Scientist: The target is a guanylate cyclase domain-containing protein from Reticulomyxa filosa.

Target sequence: MKLPLKKSRKERQQSTSVLLPSFIANQLLHKSLFDRNNICLKRSFQSATVFQSDLIGFTALSSTVHPSFVVSLLHHFYAKYDHFAAHFNVQKIETIGDAYICVSFGGPTEPVIDFALSVVNVHKQLKDYRIQNILQPGNVSDPINISIRVGIARGNVLGCILGRSCLRFHIFGSALDHAIQLEGKCLPNSILGIHLYMYIIYTCSSLSFFITL

Starting minibinder: MRRVRLRDLKSGKTYSVDPEELARFAESLAARGDLEALQAAVAVYLIGKLVERGFSPEEIDEAVLEFASEGRNDPGSLRERFEKLKELARRAD

Computed backbone of the complex, before any changes:
Amino acid sequence: MKLPLKKSRKERQQSTSVLLPSFIANQLLHKSLFDRNNICLKRSFQSATVFQSDLIGFTALSSTVHPSFVVSLLHHFYAKYDHFAAHFNVQKIETIGDAYICVSFGGPTEPVIDFALSVVNVHKQLKDYRIQNILQPGNVSDPINISIRVGIARGNVLGCILGRSCLRFHIFGSALDHAIQLEGKCLPNSILGIHLYMYIIYTCSSLSFFITL
Amino acid sequence: MRRVRLRDLKSGKTYSVDPEELARFAESLAARGDLEALQAAVAVYLIGKLVERGFSPEEIDEAVLEFASEGRNDPGSLRERFEKLKELARRAD
Repeated sequence: MKLPLKKSRKERQQSTSVLLPSFIANQLLHKSLFDRNNICLKRSFQSATVFQSDLIGFTALSSTVHPSFVVSLLHHFYAKYDHFAAHFNVQKIETIGDAYICVSFGGPTEPVIDFALSVVNVHKQLKDYRIQNILQPGNVSDPINISIRVGIARGNVLGCILGRSCLRFHIFGSALDHAIQLEGKCLPNSILGIHLYMYIIYTCSSLSFFITL
Repeated sequence: MRRVRLRDLKSGKTYSVDPEELARFAESLAARGDLEALQAAVAVYLIGKLVERGFSPEEIDEAVLEFASEGRNDPGSLRERFEKLKELARRAD
């Protein structure tokens, strides 16, 4: 039910579902006006899978081009990631700048891996002249070459809503910390992952496997 | 003896392998010599030897995270690390 259609019949519900996990959104919909002034909701997950990514080469590019092009480029990537996130049923957490973070709460790890493979493929396809023509119609001195690094880790996550006026869903915990570490050491256009019983995914042009205990 | 699952994501096939089979897989990756294969070889070899010696999944997670935090990711450094892991494994009893 949720996968084929989010609750998109109502604009307010649709917006809430995009920015907040449904379990939090439902709790917020049941709170009274007096309760909403100081909201601190939290839920622990012992087997969440976190996807953490960073765009390589994006900061350098963004300093040399117009801001409107930067926005268009991010939209190009994030629209594709959002499509894959919906397809594989992973929860988008937040995107600020060039960071894209997703979580699967309590499900198997394989859909998150499939999501990550699809995301990496977007960046591998930048060598295709048709994609380059879409991104920069006209005369640009250098082709767009933005790689992505991905870290995946499974473990404890605390999901929460903090603050009073701009409610945002946050995650904390070892799975996030580990995903960030793995992303930072990852090769461009590659995935490193760790799970309590599943280790190492290398996704480059020639290698794609994982090991589970 | 502990066996692990190795899944090839391109074919979708899953293999049940023991630590010696993992070591052979790591050697075949190292023989390719490219950066991606060397990085994989070091990680696969490390996991295989820790499984062989009965380390807990938590200890193996920590070792892999330490590996991800250490060293350079150039082919020379990775090959040196791979050979060092093999030497340490031969000396251990």

Colleague: All structures and binding effects here are model predictions, so experiments might show something different.

Scientist: Does the first step, K10→R+L22→A+L65→Y in the binder, weaken its hold on the target?

Colleague: Yes, the predicted hold is reduced. In the parent sequence, loop residue K10 hydrogen-bonds to the backbone of target S205, L22 in helix 1 grazes target I211, and L65 in helix 3 packs against target H178, L182 and I194. The variant has no reliable pose, so the responsible edit is unclear.

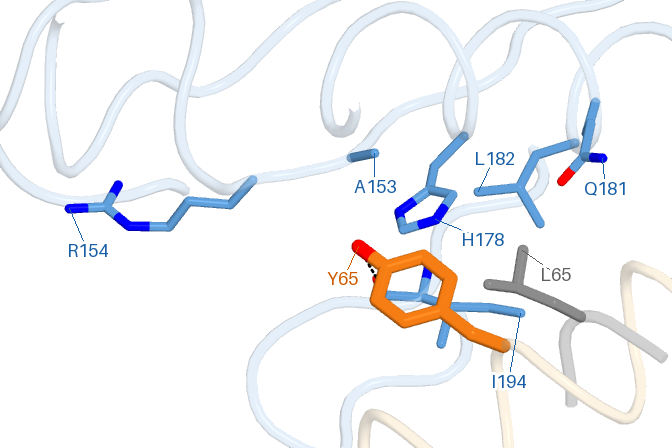
L65→Y near target H178, L182 and I194, with the old side chain gray, the new one orange and target residues blue. The close-ups each come from a single predicted structure, whose polar contacts are dashed; the text counts only contacts that most of the models share.

Scientist: Is L9→Y+K10→I worth pursuing?

Colleague: Not for binding, which is predicted to stay about the same. Y9 keeps its backbone hydrogen bond to target S208, gives up target F209, and reaches target I113 and L117 while hydrogen-bonding to D114. I10 trades the bond to target S205 for packing on S208. Gains and losses may cancel, and the parent sequence stays.

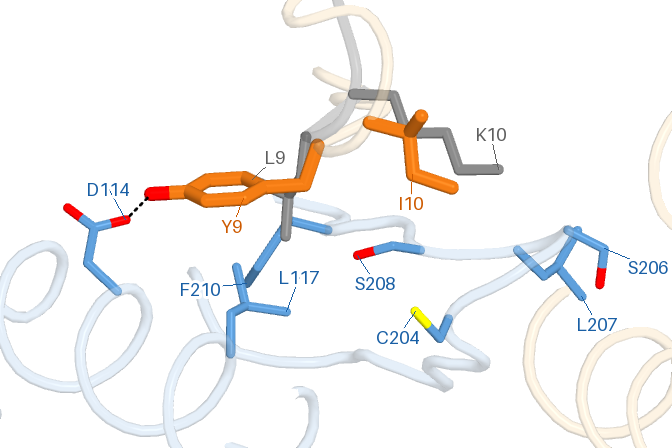
L9→Y+K10→I with target D114, L117, S208 and F210.

Scientist: Which way does affinity move with A40→E+D61→E?

Colleague: Downward, in the prediction. A40 in helix 2 sits against target Y202 and F209, and D61 in helix 3 against target I194 and L196. Longer, charged side chains plausibly fit those greasy surfaces poorly, but there is no dependable pose to check.

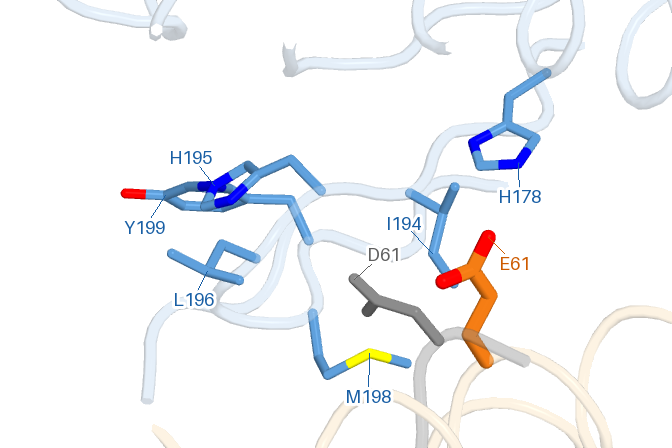
D61→E near target I194 and L196.

Scientist: Does L6→G+K10→R+I60→V raise, lower or preserve binding?

Colleague: It is predicted to lower it, with the binder's placement uncertain. L6 in the binder's first strand packs on target F209 and I211, while I60 only brushes target L213. Glycine removes a hydrophobic side chain and may loosen the strand, though the other edits could contribute.

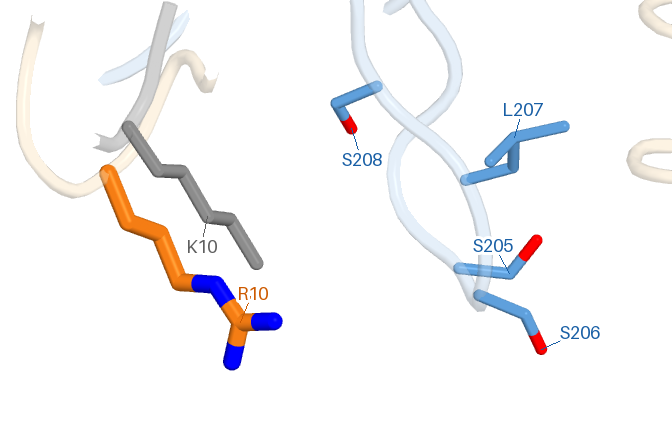
K10→R beside target S205 through S208.

Scientist: Would I regret ordering R7→A+A40→G+A43→E?

Colleague: Probably, since modelled binding gets worse. R7 pairs backbones with target F210 and packs against it, A40 meets target Y202 and F209, and A43 meets target I200 and Y202. No convincing pose emerges. Lost packing, a helix-weakening glycine and a charge against nonpolar residues are all possible causes.

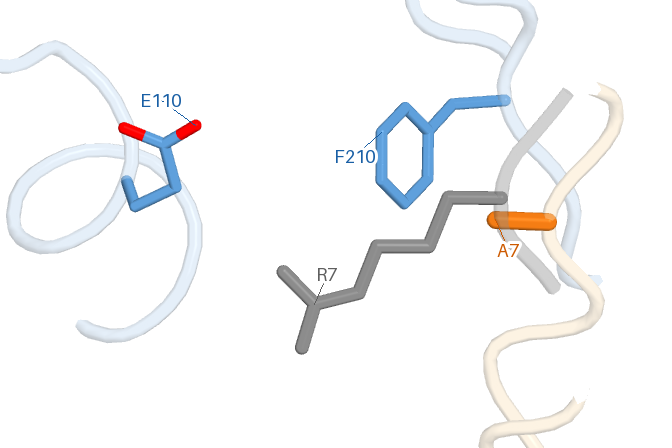
R7→A with target E110 and F210.

Scientist: Is K10→I+A43→I+A68→I likely to harm binding?

Colleague: No, it is predicted to help. I10 again swaps the bond to target S205 for packing on S208. I43 rests on target I201 instead of I200 and Y202. In helix 3, A68 hardly reaches target L182 and K185, whereas I68 packs on K185. Added hydrophobic surface may explain the gain, though no edit is isolated. This becomes the parent sequence.

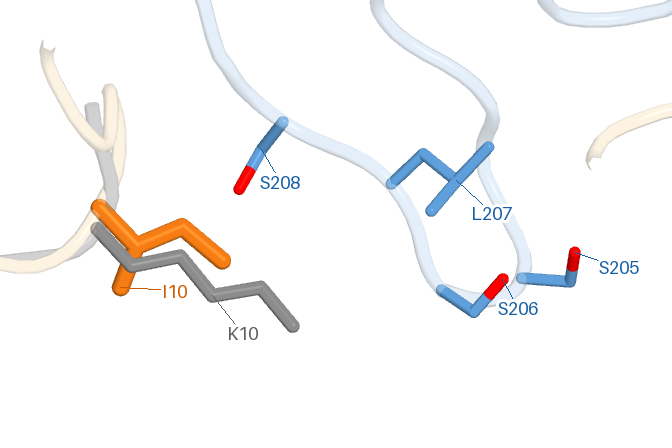
K10→I beside target S205 through S208.

Scientist: Does L65→F+S69→V loosen the hold?

Colleague: No, the predicted hold becomes much firmer. F65 keeps leucine's contacts with target H178, L182 and I194 and adds Q181. V69 also packs on target Q181, replacing serine's hydrogen bond to the K185 backbone. Elsewhere, binder A40 gains target F209 and binder P57 and I60 gain L213, while I60 leaves Y199 and binder D61 eases off I194. The ring and valine may together cover the target helix better. Both carry forward into the parent sequence.

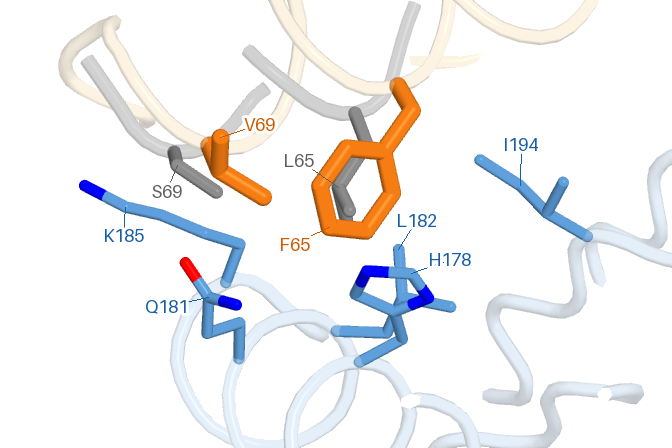
L65→F+S69→V with target H178, Q181, L182, K185 and I194.

Scientist: Is the F25→Y+V44→A variant worth pursuing?

Colleague: Not for binding, where little change is predicted. F25 and V44 both pack on target F209, but Y25 has no lasting contact and A44 only skims it. Binder L9 also loses packing on target S208 and F209. New contacts may compensate, as binder L22 meets target I211 and binder E36 hydrogen-bonds to target S206. The parent sequence stays.

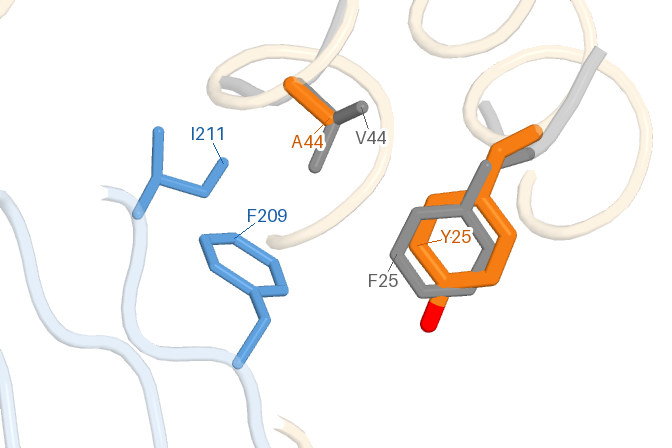
F25→Y+V44→A near target F209 and I211.

Scientist: Where does affinity go with I47→L+D61→L+V69→L?

Colleague: Sharply downward, by prediction. L47 in helix 2 keeps target I211 and adds I200, L61 packs on target I194 and L196 where aspartate only brushed them, and L69 shifts from target Q181 to K185. Leaving Q181 might matter, but the contacts don't explain so large a drop.

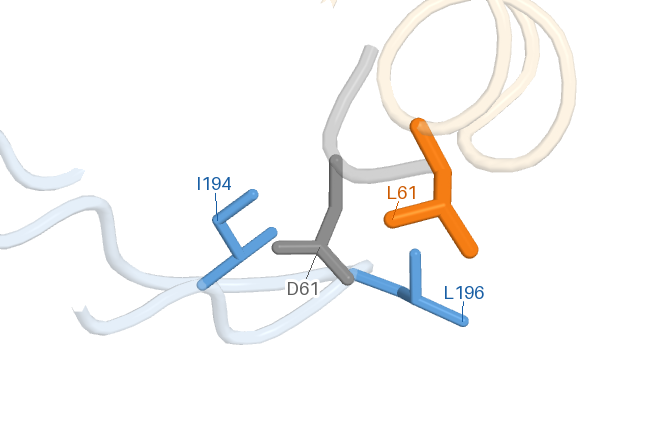
D61→L with target I194 and L196, the old binder laid onto the new pose.

Scientist: Does R7→H+E62→F raise, lower or preserve binding?

Colleague: It lowers predicted binding. In the current parent sequence, R7 forms a salt bridge with target E110. H7 keeps the backbone pairing with target F210 and gains a hydrogen bond to T212, but the bridge goes, as does binder A40's contact with target F209. Position 62 in helix 3 has no consistent contact either way, so the lost charge pair is a reasonable suspect.

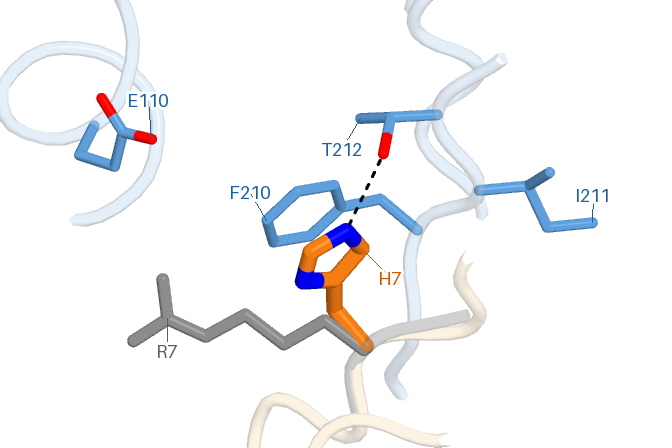
R7→H with target E110, F210 and T212.

Scientist: Is R5→M+L29→V+E36→M something I'd regret ordering?

Colleague: Not really, as computed binding is about level. M5 loses packing on target T212 but retains the backbone pairing, and V29 in helix 1 still touches target L207. M36 in helix 2 stays on target L187 and adds a backbone hydrogen bond with Y202, although binder L35 leaves L187. These positions seem tolerant, and the parent sequence stands.

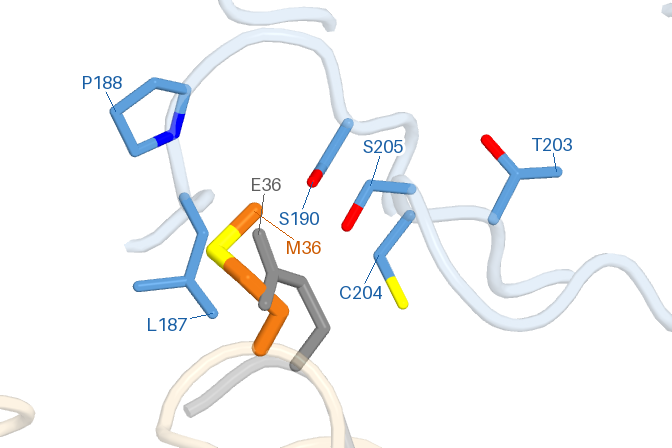
E36→M near target L187, P188 and C204.

Scientist: Is R5→P+A37→N+F65→Y likely to be harmful?

Colleague: Yes, the predictions say so. P5 keeps its contacts with target T212, and N37, like alanine, just grazes target L207. Y65 holds target H178 and L182 but exchanges Q181 and I194 for H195, and binder A40 loses target F209. The hydroxyl may displace the ring, although proline could also strain the strand.

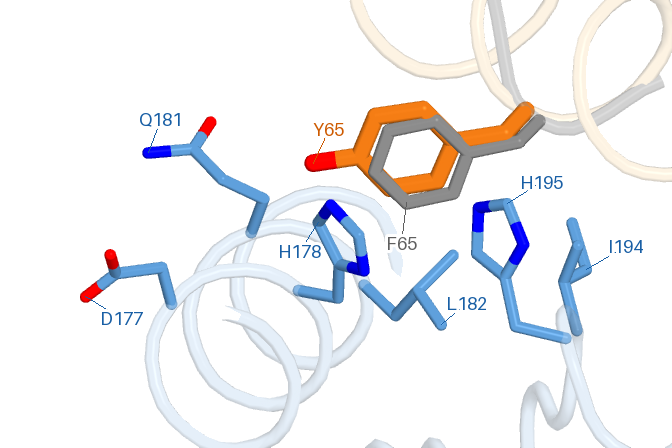
F65→Y with target H178, Q181, L182, I194 and H195.

Scientist: Does L35→Q+Q39→E+F65→Y reduce the hold?

Colleague: Yes, the modelled hold is greatly reduced. Q35 in helix 2 still meets target L187, but with a polar side chain. Q39 packs on target L187 and donates a hydrogen bond to the K185 backbone, which glutamate cannot do, and E39 turns to target Y202. Y65 shifts as before, and binder G71 loses its bond to target K185. Disturbing both neighboring patches may explain the size of the loss.

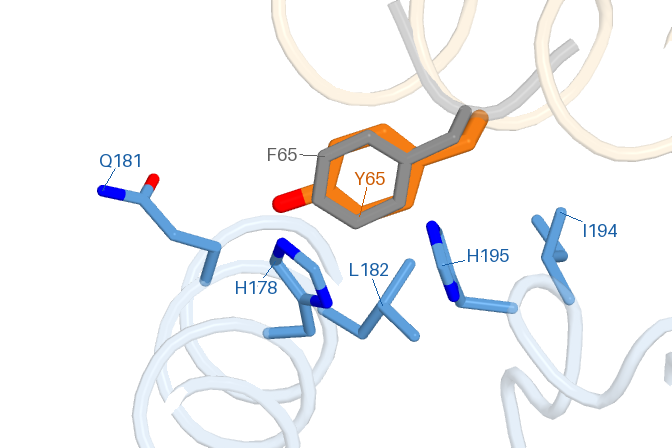
F65→Y among target H178, Q181, L182, I194 and H195.

Scientist: Is A37→W+F65→I worth pursuing?

Colleague: No, it is predicted to bind far worse. I65 keeps target H178 and I194 but misses Q181 and L182. W37 packs on target L207 and F209, yet binder I10, L29 and E36 lose target S208, L207 and L187, respectively. Despite some new contacts elsewhere, tryptophan may crowd its neighbors while isoleucine underfills the ring's site.

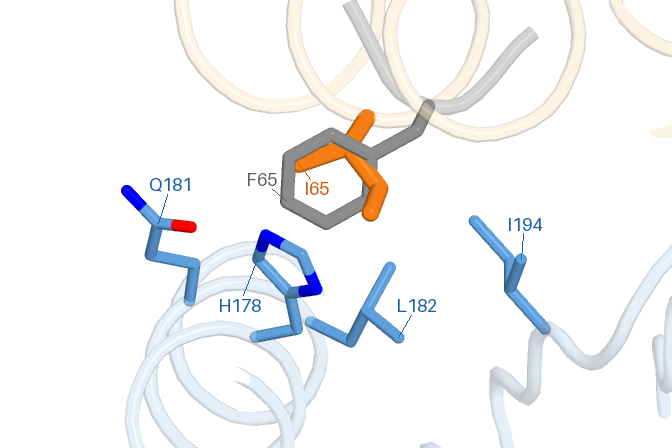
F65→I with target H178, Q181, L182 and I194.

Scientist: Which direction does affinity take with D34→E+Y45→F+D61→G?

Colleague: Steeply downward, in the model. Loop residue E34 gains a hydrogen bond to target S206, position 45 in helix 2 stays out of steady contact, and binder E36 loses target L187. D61 lightly touches target I194, H195, L196, Y199 and L213, while G61 brushes only I194. Glycine may destabilize helix 3, but the contacts alone don't account for the drop.

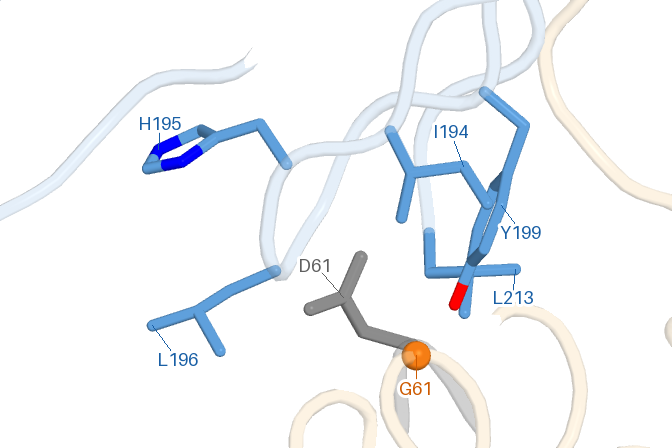
D61→G near target I194, H195, L196, Y199 and L213.

Scientist: So which design comes out best, and what does this target want?

Colleague: The one carrying K10→I+A43→I+L65→F+A68→I+S69→V, which is predicted to bind far better than the start.

Final sequence: MRRVRLRDLISGKTYSVDPEELARFAESLAARGDLEALQAAVIVYLIGKLVERGFSPEEIDEAVFEFIVEGRNDPGSLRERFEKLKELARRAD

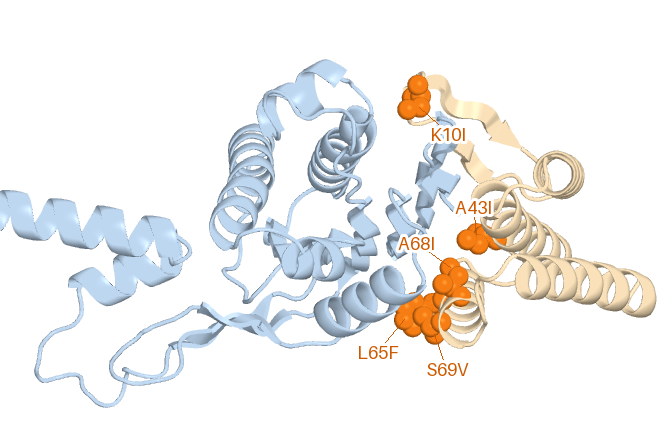
The final complex, target pale blue and binder pale orange, with side chains that differ from the start as orange spheres.

Colleague: The predictions favor a binder strand that pairs through positions 5, 7 and 9 with target T212, F210 and S208, with arginine at 7 reaching target E110. They favor nonpolar side chains at binder 6, 40 and 47 against target F209 and I211, and L35 and Q39 around target L187 and K185. In helix 3, they favor phenylalanine at 65 against target H178, Q181, L182 and I194, supported by I68 and V69.

The warnings are tentative because the edits come in groups. The predictions disfavor tyrosine or isoleucine at binder 65, glycine at 6, 40 or 61, glutamate at 39, 40 or 43, and tryptophan at 37. Extra hydrophobic contact is not enough by itself, and seems to help most when the existing contacts survive.